# Fitting a nanobody to the strands of a DUF4426 protein

How do you grip a protein surface where greasy and charged side chains sit side by side? Covering a hydrophobic patch releases water, but burying a nearby charge is costly unless it finds a partner. Our target, a DUF4426 domain-containing protein from Rhizobiaceae, poses this problem with beta strands that mix valines and alanines with arginines and acids.

Here is the target: MRAVTTGLAILLLAASSPVHAAERLYCAAADEVLRLSIESDISASDKGKLVNFRGVVGIKDEKVPPAFRHLRFDTPVLAQQSMNDQELRLQLSSHLQDKQLVGSFELTIFVTSTRKNERFQGNYDIRISTSPDNKTPRDIVLSHGASVVCDLH

And here is our starting nanobody: QVQLQESGGGLVQPGGSLRLSCAASGFSLELYGMSWVRQAPGEGREWVSYINPHGSRIYYADSVKGRFTIARDNVKNTLYLLMDSLKSDDTAVYYCARHNSLLVKKDFKGDVDVWGQGTQVTVSS

Predicted complex (target, then binder):
């Protein structure tokens, strides 16, 4: 009698299909101050560490010098991350420079689950400071917070 | 001045291929989701394909899936549509379109805030 052994093996293989863990993060904001787009892979082997992290921000506020209105960033800018089923926190920090003009870029994202497994909502906070050279103290030229949405998939 | 300019259209035989280009000026393409949209003679505009800012989310209309490939080159500020296995039903003016929203899914209507001039594609034996 062959039917029992074959049926059991097929059922075990079908039952072993894993639940797909989130493999990518996407965050976006678009408002009167800026457009922001962030994307990252999520490492399964490093317990959810963001890898190949990348983003871009286009700033509309004219108090920010033109040289700092289009910022591209990647993994070194990601200073802190924490993520669980209910919340995601990101802290980005970078030095800015264009010739003699120097500054800093700080971006914090804090979002919480919308009870749809793939969508989180909350706020970003951005701060940009500048100085005409590396000798003058920096002034804050942008300090703003508004809504942001993130998707895990 | 924000502008989209398509090129690469023309006359091609059935089964042929074309590559459309869309040059963006006055804005950074990488901050926007983008679509290709086509309009056949006497018909409304039909959405063809969408690509998000980073190129990680791509959607196609069922009528072109497997035959067309959308791509973007954010360094050159240019959007592409590679069209293979062309059929007479693909004859249309093809428009490049900029989306206002960043989380656009396929079939989104009314989200386009900038249109290109269009390029004619004619598939005829």
């Amino acid at each position: 009698m062959r039917a029992v052994t074959t049926g059991l093996a097929i059922l075990l293989l079908a039952a072993s299909s894993p639940v797909h863990a989130a493999e990518r993060l996407y965050c976006a904001a678009a408002d009167e101050v800026l457009r922001l787009s962030i994307e990252s892979d999520i490492s399964a082997s490093d317990k959810g560490k963001l890898v190949n992290f990348r983003g871009v921000v286009g700033i509309k506020d004219e108090k920010v010098p033109p040289a700092f209105r289009h910022l591209r960033f990647d993994t070194p800018v990601l200073a802190q991350q924490s993520m669980n089923d209910q919340e995601l926190r990101l802290q980005l920090s970078s030095h800015l420079q264009d010739k003699q003009l120097v500054g800093s870029f700080e971006l914090t994202i804090f979002v919480t689950s919308t009870r749809k497994n793939e969508r989180f909502q909350g706020n970003y906070d951005i701060r940009i400071s500048t100085s005409p050279d590396n000798k003058t103290p920096r002034d804050i030229v942008l300090s703003h917070g508004a809504s942001v949405v993130c998707d895990l998939h | 001045q924000v502008q989209l300019q398509e090129s690469g259209g023309g006359l091609v035989q059935p089964g042929g291929s074309l590559r459309l280009s869309c040059a963006a000026s006055g804005f950074s393409l990488e901050l926007y989701g983008m679509s290709w949209v086509r309009q056949a003679p006497g018909e409304g505009r039909e959405w063809v394909s969408y690509i998000n800012p980073h190129g990680s989310r791509i959607y196609y209309a069922d009528s072109v899936k497997g035959r067309f490939t959308i791509a973007r080159d954010n360094v050159k500020n240019t959007l592409y549509l590679l069209m293979d296995s062309l059929k007479s039903d693909d004859t249309a003016v093809y428009y490049c379109a900029r989306h206002n929203s960043l989380l656009v899914k396929k079939d989104f209507k009314g989200d386009v805030d900038v249109w290109g001039q269009g390029t004619q594609v004619t598939v005829s034996s």

Numbering is sequential along each chain, without an antibody scheme. Every structure and binding effect here is computed; nothing is measured. We compare each design with the baseline, the best design so far.

## 1. L31Y

We begin in the binder's CDR1 with L31Y. The leucine rests against target R35, V56, V57 and G58, and its backbone hydrogen-bonds to R35. The swap is expected to reduce affinity. No reliable pose emerges, so we can only suspect that tyrosine is too bulky here.

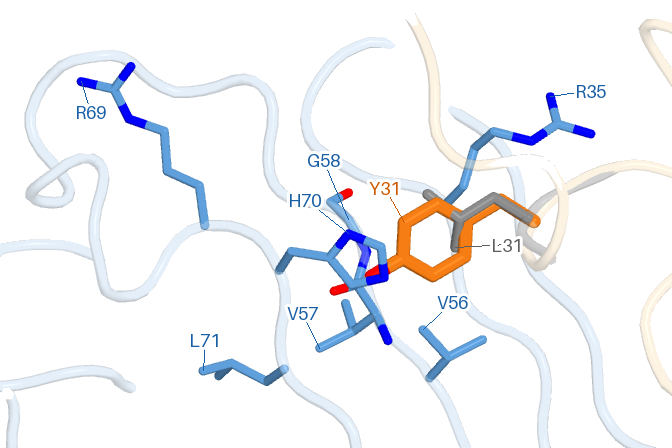
L31Y, overlaid on the earlier pose, with the old side chain gray, the new one orange, and target residues including R35, V56 and G58 blue. In every panel, a dashed line is a polar contact in that particular model; a bond that most other predictions lack is treated as absent in the text.

## 2. Y32D/H99Q

In Y32D/H99Q, both original residues sit by target R35: the tyrosine leans on it, while the CDR3 histidine only grazes it. Predicted binding is reduced. Without a trustworthy pose, we cannot say why, or which swap is responsible.

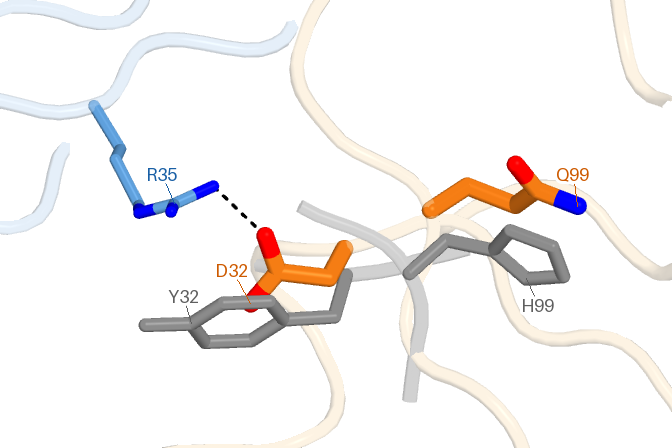
Y32D/H99Q beside target R35.

## 3. S28N/Y32D

S28N/Y32D replaces the same tyrosine, along with a serine that hydrogen-bonds to target H70. The pair is computed to be unfavorable, and the binder's placement is again uncertain. Y32D is the common suspect, though we have not seen it alone.

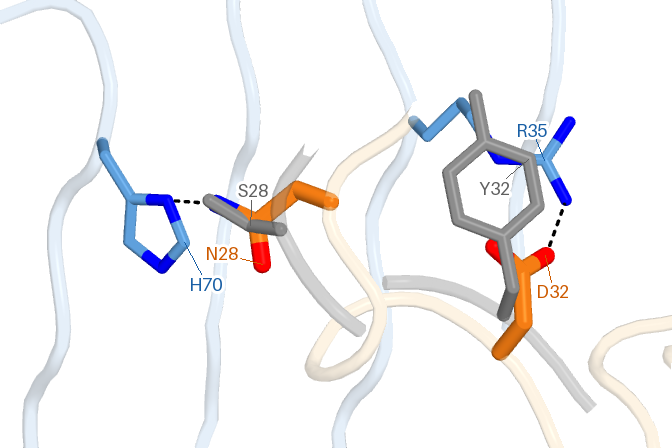
S28N/Y32D with target R35 and H70.

## 4. H54F/L103F

Now consider H54F/L103F. Binder H54, in CDR2, touches target Y26, S37, E39 and G55 and hydrogen-bonds to S37. Binder L103, in CDR3, lies against target Y26 and V149.

Predicted binding is greatly improved, and both swaps enter the baseline. F54 gives up the hydrogen bonding but extends its packing to target I38, R54 and V56. F103 adds target A28, C150 and D151. Broader packing plausibly outweighs the lost polar contacts, but this design cannot divide the credit.

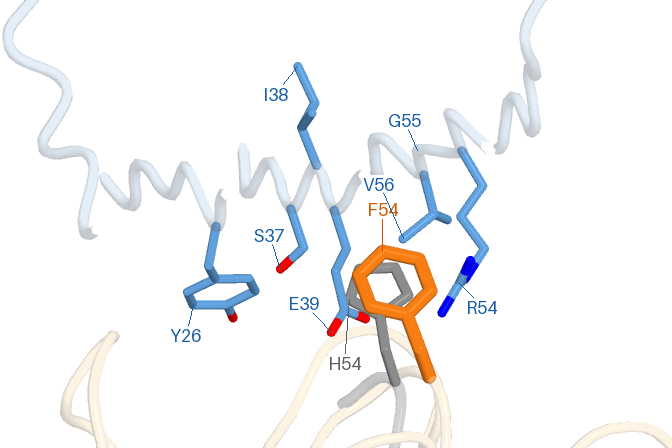
H54F among target Y26, S37, I38, E39, R54, G55 and V56.

## 5. F103L

F103L restores the leucine, removing the ring that meets target Y26, A28 and V149 through D151. Predicted binding is essentially unchanged. Leucine still reaches target A28, V149 and D151, which seems sufficient. This points to H54F as the main source of the previous gain. The baseline keeps F103.

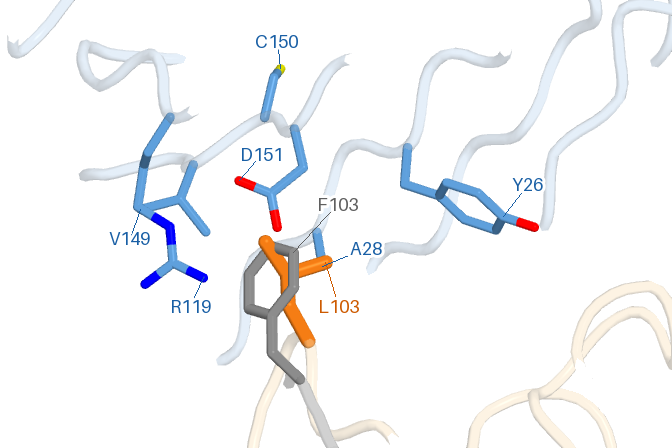
F103L near target Y26, A28, V149 and D151, with the earlier binder overlaid on the new pose.

## 6. P53G/F103Y

P53G/F103Y adds a hydroxyl to that same ring and replaces a CDR2 proline that brushes target Y26 and S37. Together, they are expected to reduce affinity sharply.

Y103 now contacts only target V149, hydrogen-bonding to its backbone. G53 makes no lasting contact, and binder E30 loses target H70. Glycine may loosen the loop carrying F54, or the hydroxyl may shift the binder; we cannot separate the two.

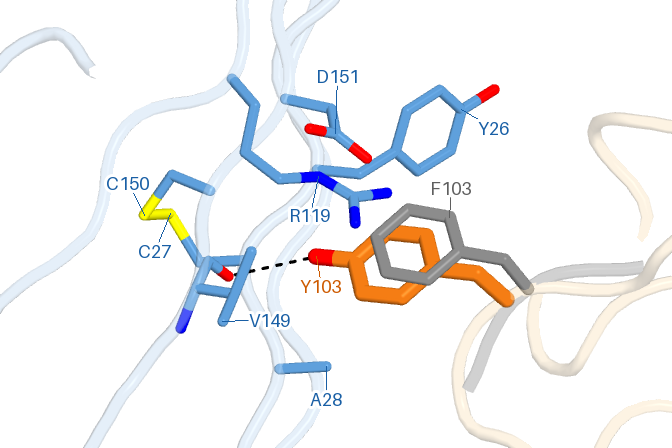
F103Y near target Y26, A28, V149 and D151, with the earlier binder overlaid on the new pose.

## 7. L31V

L31V shortens the leucine, which in this baseline touches target R35, V56, V57, G58 and H70. The swap is computed to be unfavorable. Valine keeps the backbone hydrogen bond but reaches only target R35 and V56. With larger tyrosine also disfavored, leucine appears to match the available space.

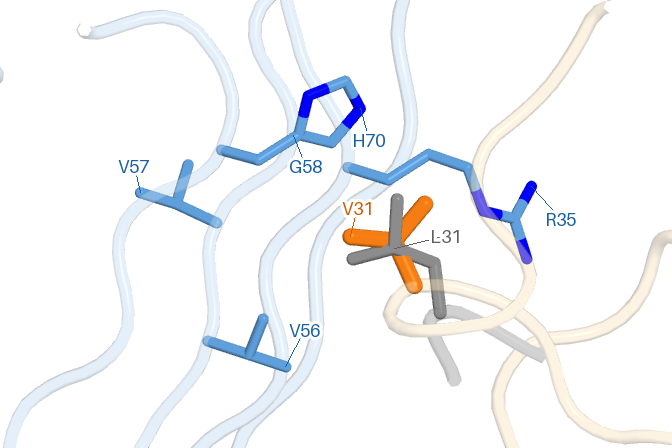
L31V against target R35, V56, V57, G58 and H70.

## 8. S28D/Y32D

S28D/Y32D puts acids where serine hydrogen-bonds to target H70 and tyrosine leans on target R35. Predicted binding is reduced.

D28 keeps the bond to H70, and D32 forms a salt bridge with R35. However, the backbones of binder L31 and N100 lose their hydrogen bonds to that arginine, and binder R98 brings a like charge close to it. The salt bridge may not repay this disruption, although neither swap is isolated.

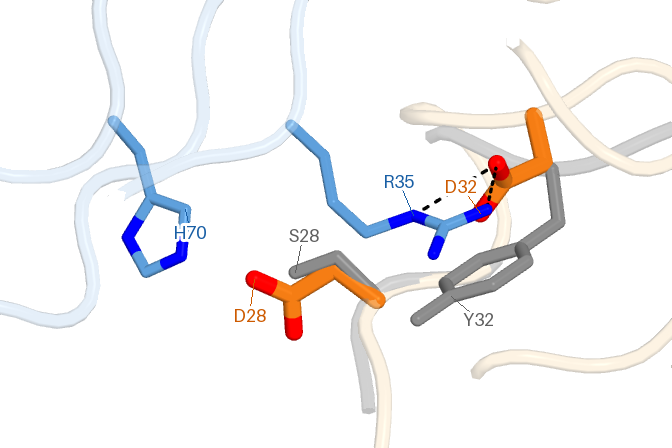
S28D/Y32D with target R35 and H70.

## 9. S28Y

S28Y changes only the serine that bonds to target H70. The swap is expected to enhance affinity, and it joins the baseline. Tyrosine loses the hydrogen bond and rests against the histidine instead. A broad ring may offer more here than a small hydroxyl that water can satisfy just as well.

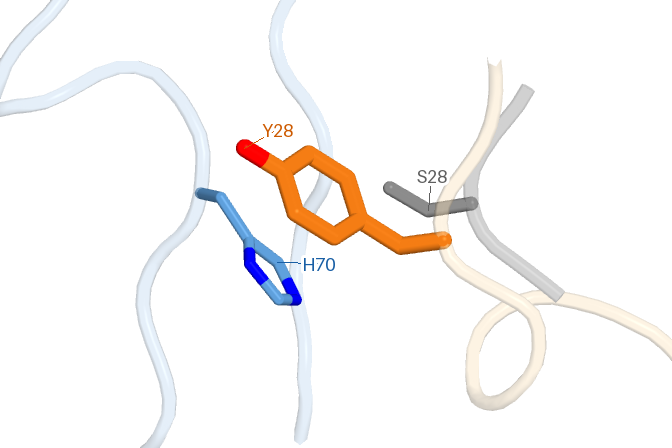
S28Y beside target H70.

## 10. E30Y/S56T

Next comes E30Y/S56T. Binder E30, in CDR1, touches target V56, hydrogen-bonds to H70 and forms a salt bridge with R72. Binder S56, in CDR2, hydrogen-bonds to target E39 and, through its backbone, R24.

The pair is computed to be unfavorable. Y30 lies against target V56 and R72 but loses H70 and the salt bridge. T56 keeps target E39 but loses R24, and binder F54 slips off target Y26. The missing polar contacts are a likely cost, from either swap or both.

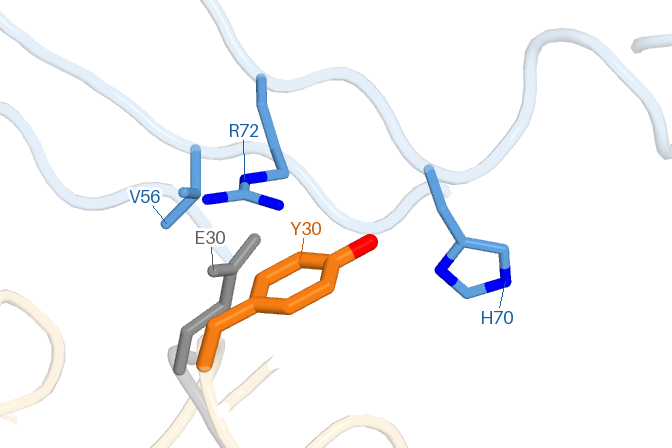
E30Y with target V56, H70 and R72.

## 11. E30R

E30R reverses the charge of the glutamate paired with target R72 and H70. Predicted binding is greatly reduced. There is no dependable pose to inspect, but repulsion from R72, where there was attraction, is a reasonable inference.

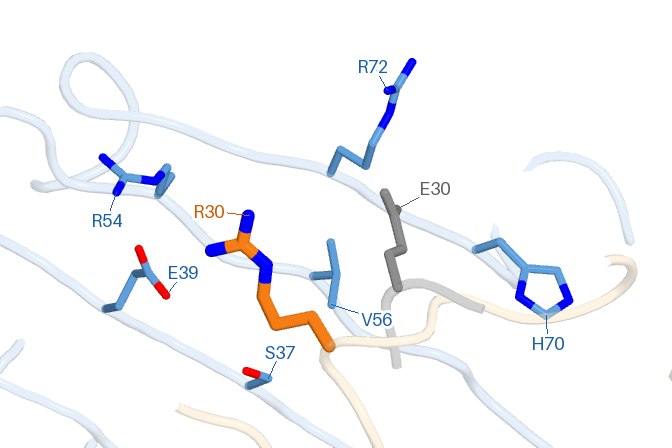
E30R near target R54, V56, H70 and R72.

## 12. Y28H

Y28H exchanges the ring resting on target H70 for a smaller one. The swap is computed to be roughly neutral. Histidine both touches and hydrogen-bonds to H70, suggesting that either ring serves and the bond adds little. We keep Y28.

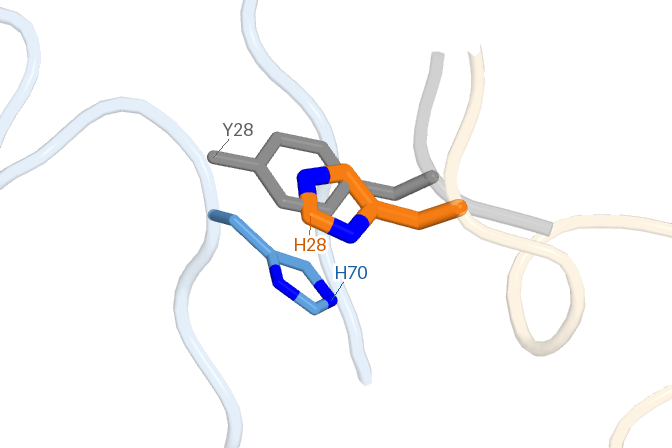
Y28H beside target H70.

## 13. K105Y

K105Y replaces a CDR3 lysine that has no persistent contact with the target. Predicted binding is about unchanged, so K105 stays. Tyrosine hydrogen-bonds to target R119 and D151 and lies against R119. Perhaps these new contacts merely repay the cost of displacing water from charged groups.

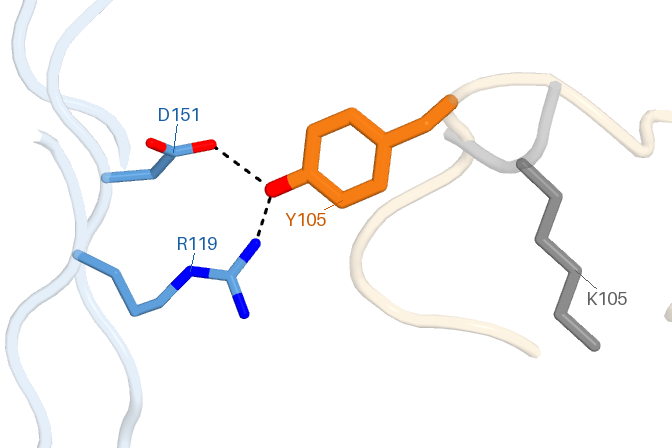
K105Y with target R119 and D151.

## 14. L102P

L102P alters the CDR3 leucine covering target A28, A29 and A30. The swap is computed to be favorable, and we carry it forward.

Proline covers target A28 and A30, and its backbone hydrogen-bonds to target Y26. Meanwhile, target D151 trades its contact with binder F103 for a salt bridge to binder R57. Proline restricts backbone motion, so it may hold the loop in a shape that suits these strands.

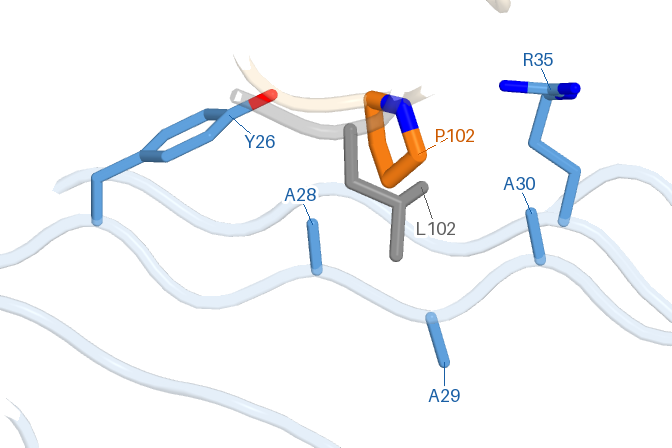
L102P among target Y26, A28, A29, A30 and R35.

## 15. E30Q

E30Q keeps the approximate shape of the glutamate that engages target V56, H70 and R72, but removes its charge. This is expected to reduce affinity.

Glutamine still touches V56, but loses H70 and offers R72 only a hydrogen bond. The bridge from binder R57 to target D151 also disappears. Negative charge at binder position 30 appears to matter, consistent with the tyrosine and arginine designs.

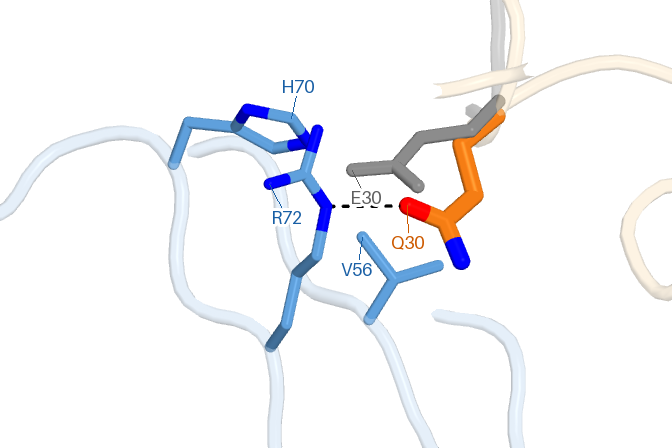
E30Q with target V56, H70 and R72.

## 16. R57D

R57D reverses the charge of the CDR2 arginine that bridges to target D151 and touches H153. Predicted binding is effectively unchanged. Aspartate pairs with target R24 instead, and binder N52 gains a hydrogen bond to target E39. One set of polar contacts seems to substitute for another. The baseline retains R57.

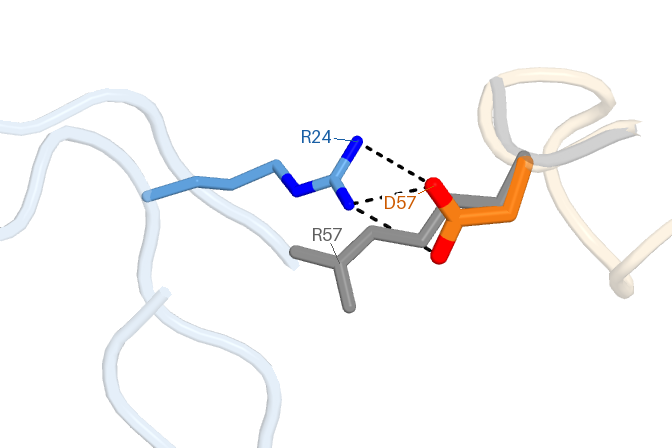
R57D near target R24, with the earlier binder overlaid on the new pose.

## 17. R57L

R57L puts a hydrophobic side chain in place of that arginine beside target D151 and H153. The swap is expected to leave affinity about the same. Leucine finds no stable partner on the target, which suggests that neither salt bridge at this position contributes much. R57 stays.

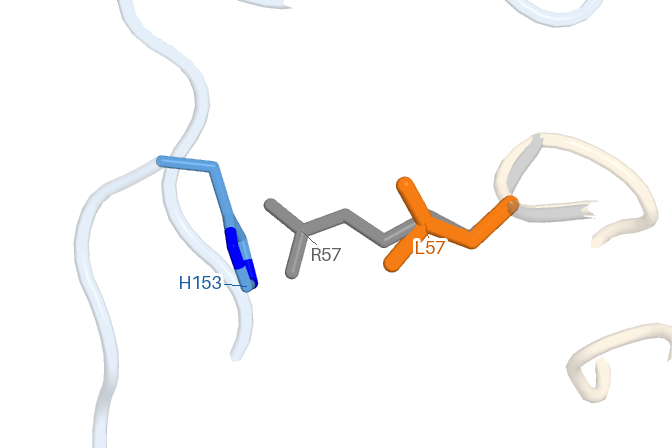
R57L near target H153, with the earlier binder overlaid on the new pose.

## What this target wants

The best overall is design 14, carrying S28Y/H54F/L102P/L103F. Its predicted binding is greatly improved over the start, and its interface is modelled with confidence.

Here is its sequence: QVQLQESGGGLVQPGGSLRLSCAASGFYLELYGMSWVRQAPGEGREWVSYINPFGSRIYYADSVKGRFTIARDNVKNTLYLLMDSLKSDDTAVYYCARHNSPFVKKDFKGDVDVWGQGTQVTVSS

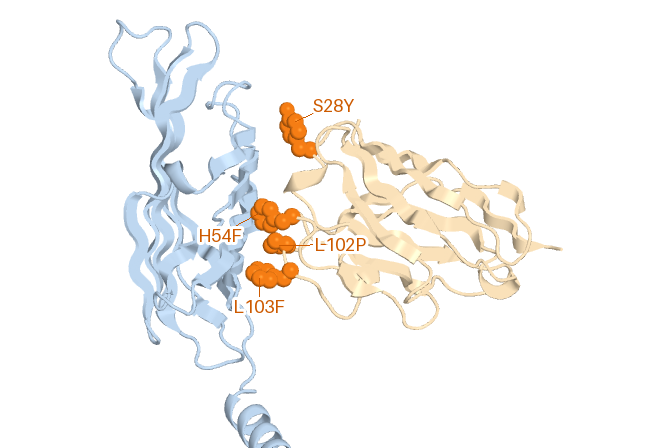
The final complex, with the target pale blue, the binder pale orange, and side chains that differ from the start as orange spheres.

The predictions favor phenylalanine at binder position 54, spread across the strands around target S37 and G55. In CDR1, they favor glutamate at 30 facing target R72, leucine at 31 over target V56 through G58, and tyrosine or histidine at 28 against target H70. In CDR3, they favor proline at 102 over the target's alanines, followed by leucine or phenylalanine. Binder positions 57 and 105 tolerate the swaps tried.

They disfavor neutralizing or reversing the charge of binder E30, resizing L31, and combining P53G with F103Y. Every design containing Y32D also has reduced predicted binding, so the safer choice is to keep that tyrosine against target R35.